The target is a DUF1488 domain-containing protein from Burkholderiaceae, a member of a family named for its unknown function. The sequence used here may be one domain of it.

Target sequence: MTPNSLRLTAPVVTDSDSIRFSAYAPGWGYTAYALSAETLRQRLGAADASPQQLLLAFELGKQRLMRAIEQRITNASHGERVTLTPDDLR

The site is built around two neighboring strands, R20 to Y24 and W28 to A32, joined by a short turn at P26 and G27. Beside them lie part of a helix (I73, T74) and a loop from S77 to R81. The surface is mixed: W28 and Y30 offer aromatic faces, R20 and R81 carry positive charge, and the strands expose backbone that can pair with a binder.

The binder is an antibody Fv, with a heavy chain (HC) and a light chain (LC), each numbered sequentially from its first residue.

Starting binder: VH: QVQLQESGPGLVKPSETLSLTCSVSGASVDDYPWIWIRQPAGKGLEWIGRFYEEMGPLYNPSLRSRVTMSVDTSKNQFSLKLTSVTAADTAVYYCARGGLSFGSANVIAYWGQGTLVTVSS VL: DIQMTQSPATLSASVGDRVSITCRASQSISFLLAWYQQKPGKAPKLLIYKASTLQSGVPSRFSGSGSGSEFTLTISSLQPDDFAIYYCQQTFSDVYTFGQGTKVEIK

In this reference, HC D30 and D31 face target R20, while HC E54 reaches F21, S22 and R81. HC Y52 hydrogen-bonds to S22 and packs on Y30. The third heavy-chain loop, residues 99 to 106, lies along W28 to A32, and LC F92 touches G27. Nothing here is measured in a lab: the structures are computed, and each effect is judged by how favorable the modelled interface looks.

The first variant combines three HC swaps, Y52V, F102Y and G103M, and is predicted to weaken binding, so the reference stays. Y52 holds S22 and Y30, F102 packs on W28 and T74, and G103 pairs with W28 through backbone. The model places none of the replacements reliably. Valine cannot keep the aromatic ring or hydroxyl of Y52, which may contribute, but the three effects cannot be separated.

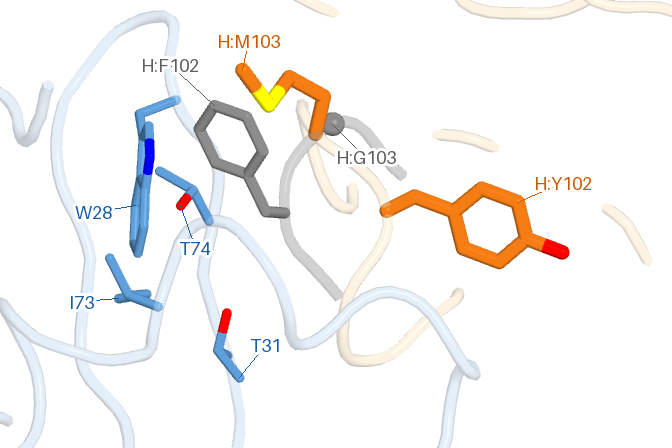
HC F102Y and G103M near target W28, T31, I73 and T74, with the old side chains in gray, the new ones in orange and the target in blue. Throughout, dashed lines are the polar contacts of just the one model drawn; the discussion ignores those that don't recur across predictions.

The next variant carries HC G103N alone, and its computed effect on binding is close to nil; the reference is kept. The backbone bond from 103 to W28 disappears, leaving only a light touch. Backbone bonds from G99 to Y30 and from F102 to T31 appear instead, which may offset the loss.

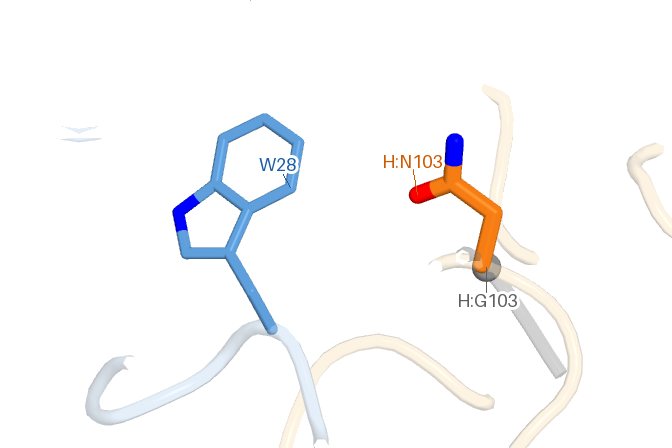
HC G103N beside target W28.

With HC E54R, binding is predicted to weaken, and the swap is not carried forward. E54 pairs with R81, hydrogen-bonds to S22 and packs on F21. The arginine has no dependable modelled position, but the likely problem is charge: a positive side chain now sits near R20 and R81.

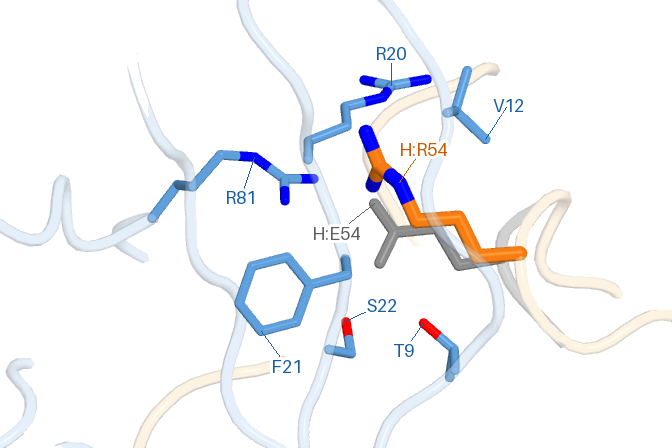
HC E54R, laid onto the earlier design's pose, near target R20, F21, S22 and R81.

Three HC swaps come together next: Y52K, G103L and A105F. The combination is computed to be unfavorable, and the reference is unchanged. It replaces the Y52 contacts with S22 and Y30, the backbone pairing at 103, and a small alanine packed on G29 and Y30. No new contact can be read with confidence. Lysine gives up the aromatic ring of Y52, a plausible part of the cost, though the blame cannot be divided.

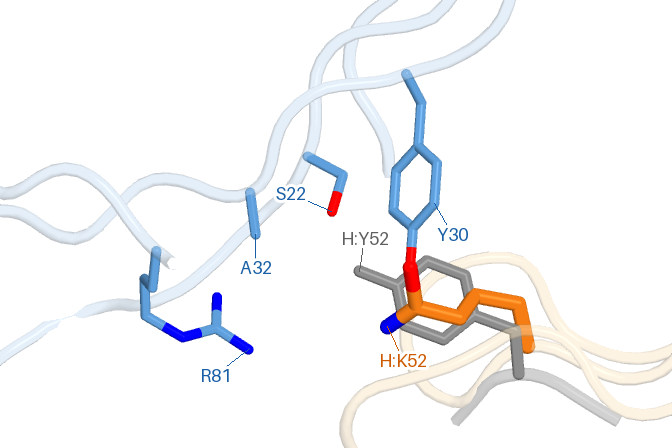
HC Y52K near target S22, Y30, A32 and R81.

HC P33S, E54N and F102L form the following variant, which is expected to hurt binding; the reference remains. P33 packs on Y30, E54 serves S22 and R81, and F102 lies on W28 and T74. The new side chains have no trustworthy placement. Asparagine removes the negative charge that faces R81, one likely contributor among three.

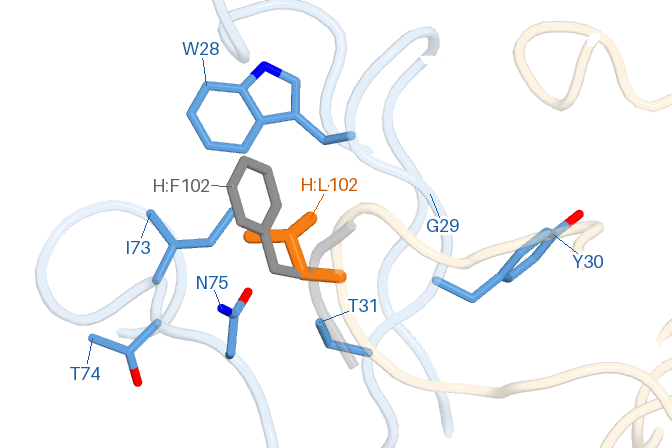
HC F102L near target W28, G29, Y30, T31, I73 and T74.

On the light chain, F31Y is predicted to leave binding about where it was, so it is not adopted. F31 has no lasting target contact in this reference, and Y31 only brushes W28. With so little contact on either side of the swap, a small effect is unsurprising.

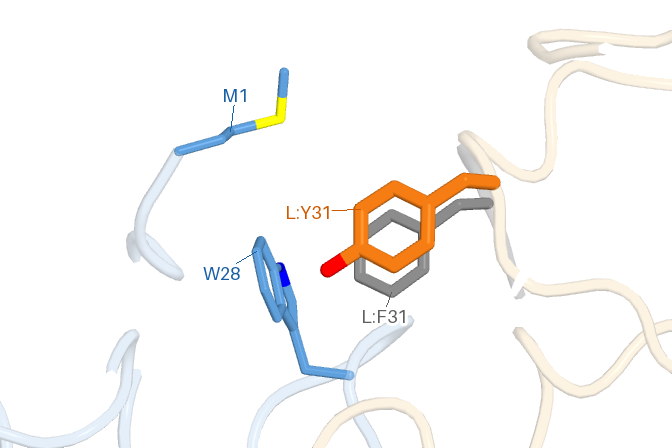
LC F31Y near target M1 and W28.

The next variant joins HC S104T with LC S30D and L32F. It is predicted to strengthen binding and becomes the new reference. T104 gains a backbone pairing with W28, and F32 packs on G27 and W28 where leucine only grazed them; D30 of the light chain meets nothing steadily. Elsewhere, HC Y32 now packs on G79 and R50 hydrogen-bonds to Y30, while L100 gives up its contacts with A32. The larger aromatic ring at LC 32 may suit W28, but no single swap is isolated.

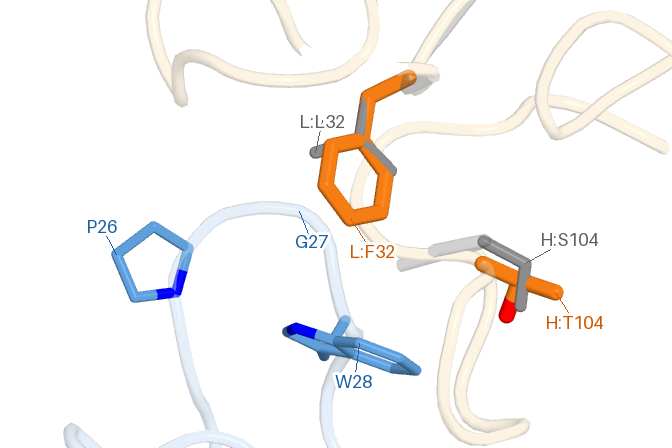
LC L32F and HC S104T near target P26, G27 and W28, with the old binder laid onto the new pose.

Built on that design, HC E54D and G99T with LC V95S are together computed to make no real difference, and none is kept. D54 preserves the contacts with F21, S22 and R81 and adds a salt bridge to R20. T99 touches Y30 as lightly as glycine did, and LC position 95 stays clear of the target. The retained negative charge fits the steady result, although A105 loses packing on G27 and W28.

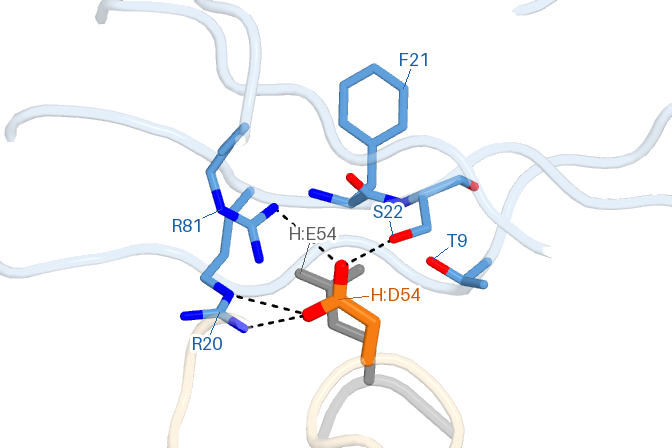
HC E54D near target T9, R20, F21, S22 and R81.

HC G103V, by itself, is predicted to weaken binding, and the reference holds. Valine packs on S77, but the backbone bond to W28 is lost and the whole pose shifts. Y32 lets go of G79, and R50 no longer bonds to Y30. A water-avoiding side chain seems a poor fit at this position, whereas polar asparagine was tolerated in the earlier background.

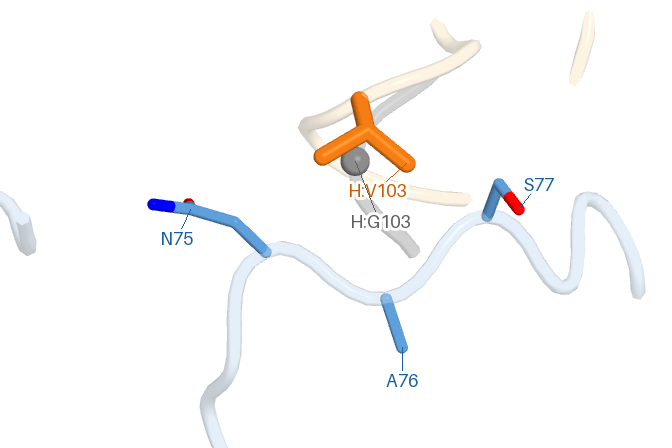
HC G103V near target N75, A76 and S77, with the old binder laid onto the new pose.

A large predicted loss of binding follows from HC R50G, and the reference is retained. R50 hydrogen-bonds to target Y30; glycine has no side chain to replace that bond, and the new interface cannot be modelled with confidence. The missing bond probably matters, though it may not account for the full size of the drop.

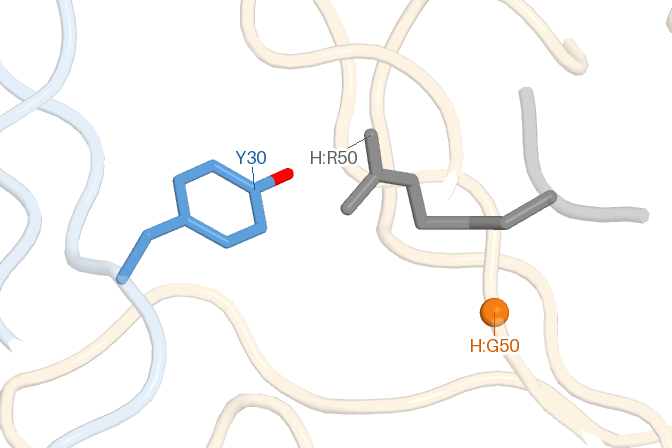
HC R50G near target Y30.

HC Y52D is also expected to hurt binding badly, and it is set aside. Y52 hydrogen-bonds to S22 and packs on both S22 and Y30. Aspartate has no aromatic ring to lay against Y30, the likeliest reason for the loss, and its own contacts remain unclear.

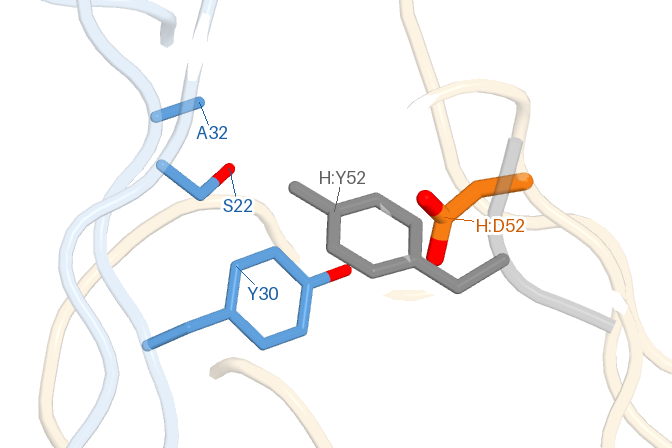
HC Y52D near target S22, Y30 and A32.

HC E54D returns, now with HC G103T and LC Y96W. This trio is predicted to strengthen binding by a large margin and is the new reference. D54 again bridges R20 and R81 while holding F21 and S22. T103 only skims S77 and loses the backbone bond to W28, but S101 gains one with Y30. W96 has no steady target contact. The firmer charge pairing may help, yet E54D brought no gain in its earlier combination, so the contacts do not settle which swap matters.

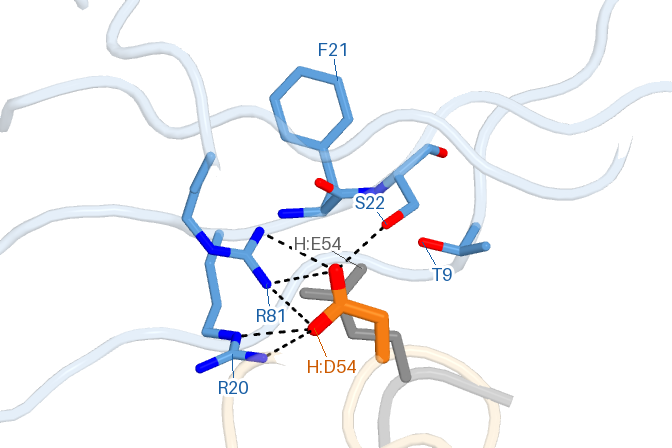
HC E54D near target T9, R20, F21, S22 and R81.

HC G99T now appears alone, and it is computed to be favorable, so it is carried forward. Its own contact hardly changes: threonine, like glycine, barely meets Y30. A105 newly packs on W28, but that modest change does not clearly explain the gain.

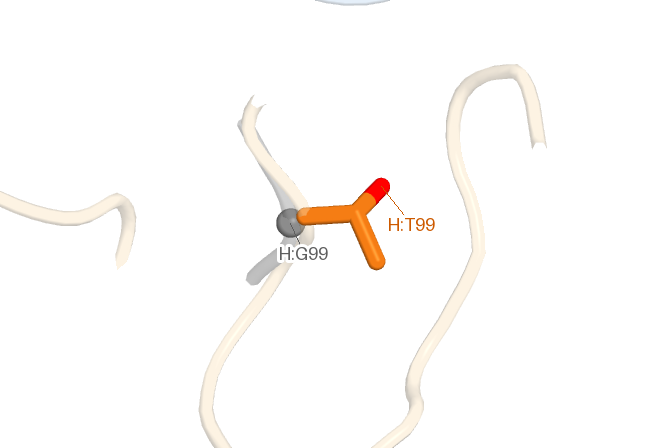
HC G99T, with no target residue close enough to be drawn.

HC D31E and A105T are combined with LC F31Y, and binding is predicted to weaken greatly; the reference stands. D31 pairs with R20 and R81, but the longer glutamate only grazes them. T105 loses the packing on W28, and LC Y31 loses the contacts with M1 and W28 that F31 has gained in this background. Weaker charge pairing is one plausible cost, but all three positions lose contact and cannot be ranked from this variant.

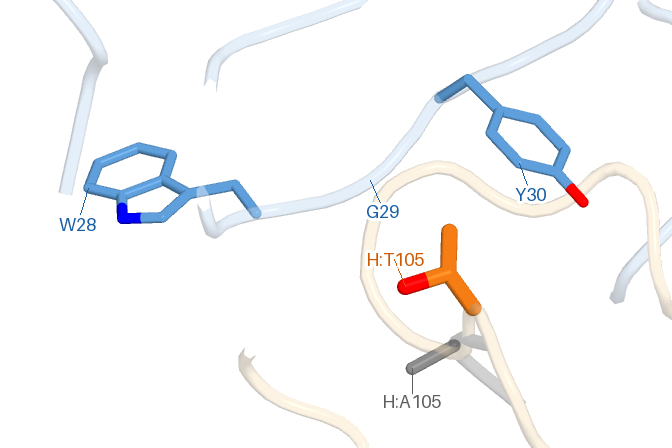
HC A105T near target W28, G29 and Y30, with the old binder laid onto the new pose.

For HC F102N, the prediction is weaker binding, and phenylalanine stays. In this reference F102 fills a broad pocket formed by P3, L6, Y24, W28, G29, Y30, T31 and I73. N102 instead hydrogen-bonds to the backbone of I73 and S77. Those polar contacts probably do not repay the loss of so much aromatic packing.

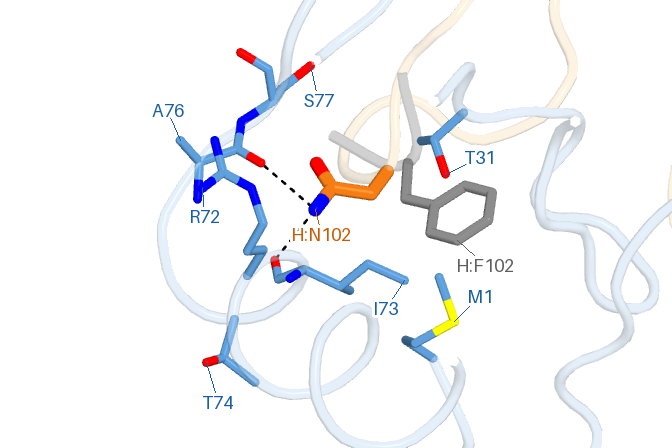
HC F102N near target M1, T31, I73, T74 and S77.

HC A105T is then made alone, and the computed loss is again large; the swap is rejected. A105 packs on W28, while threonine only skims G27, W28 and G29. F102 also loses its packing on Y30. The space beside W28 probably favors a small, nonpolar side chain.

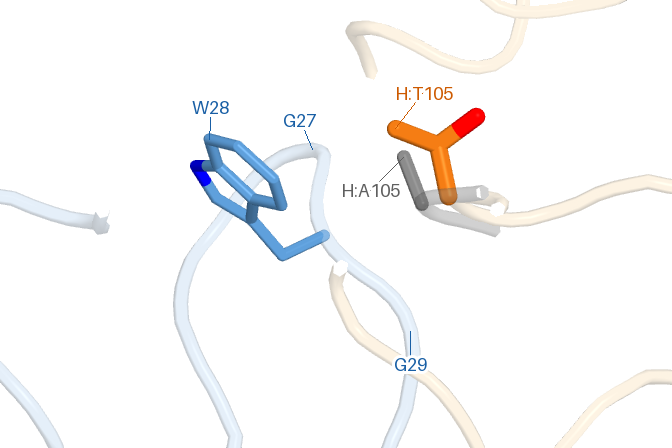
HC A105T near target G27, W28 and G29.

The last variant, HC S101N, is predicted to bind about as well as the reference, which therefore remains in place. Both residues keep the backbone pairing with Y30, and asparagine adds packing on S77. Because the main contact comes from backbone, the side chain may matter little here.

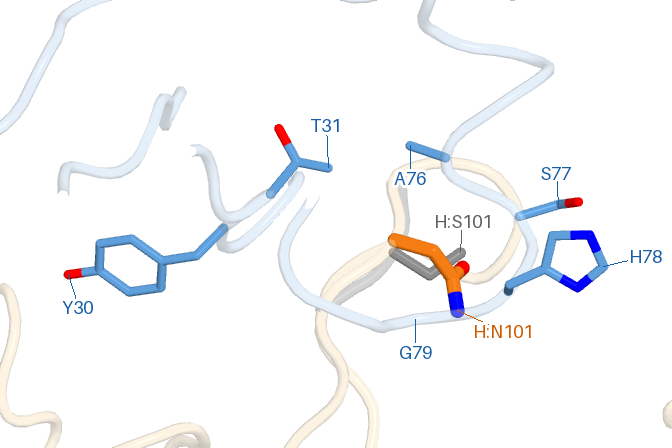
HC S101N near target Y30, S77, H78 and G79.

The best design is thus the one that took in HC G99T. It differs from the start by HC E54D, G99T, G103T and S104T and by LC S30D, L32F and Y96W, and its predicted binding is far stronger.

Final binder: VH: QVQLQESGPGLVKPSETLSLTCSVSGASVDDYPWIWIRQPAGKGLEWIGRFYEDMGPLYNPSLRSRVTMSVDTSKNQFSLKLTSVTAADTAVYYCARGTLSFTTANVIAYWGQGTLVTVSS VL: DIQMTQSPATLSASVGDRVSITCRASQSIDFFLAWYQQKPGKAPKLLIYKASTLQSGVPSRFSGSGSGSEFTLTISSLQPDDFAIYYCQQTFSDVWTFGQGTKVEIK

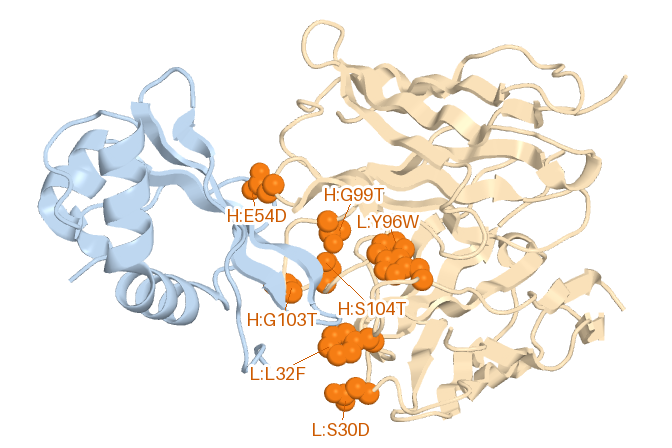
The whole final complex, with the target in pale blue, the binder in pale orange and the side chains that differ from the start as orange spheres.

The predictions favor a binder that meets this target in three ways. First, it places negative charge near R20 and R81. HC D31 and D54 do this in the final model, and arginine at 54 is unfavorable; asparagine there and glutamate at 31 appear only in losing combinations, so their own costs are uncertain.

Second, it presents aromatic side chains to the strands. HC Y52 covers S22 and Y30, and every replacement tried there loses, aspartate on its own. HC F102 fills the pocket around W28, Y30 and I73; asparagine is a poor substitute, while tyrosine and leucine were tried only alongside other swaps. LC F32 packs on G27 and W28, and its arrival coincides with a gain it shares with two other swaps.

Third, it lets the heavy chain's third loop run close to the strand backbone. Alanine suits 105, where threonine alone is costly. Position 103 seems to accept polar side chains better than greasy ones, and threonine at 99 helps in the later background for reasons the contacts leave open. HC R50 is best left alone, although its bond to Y30 is not among the final contacts. The main things to avoid are positive charge at HC 54, loss of the ring at HC 52 or 102, and added bulk at HC 105.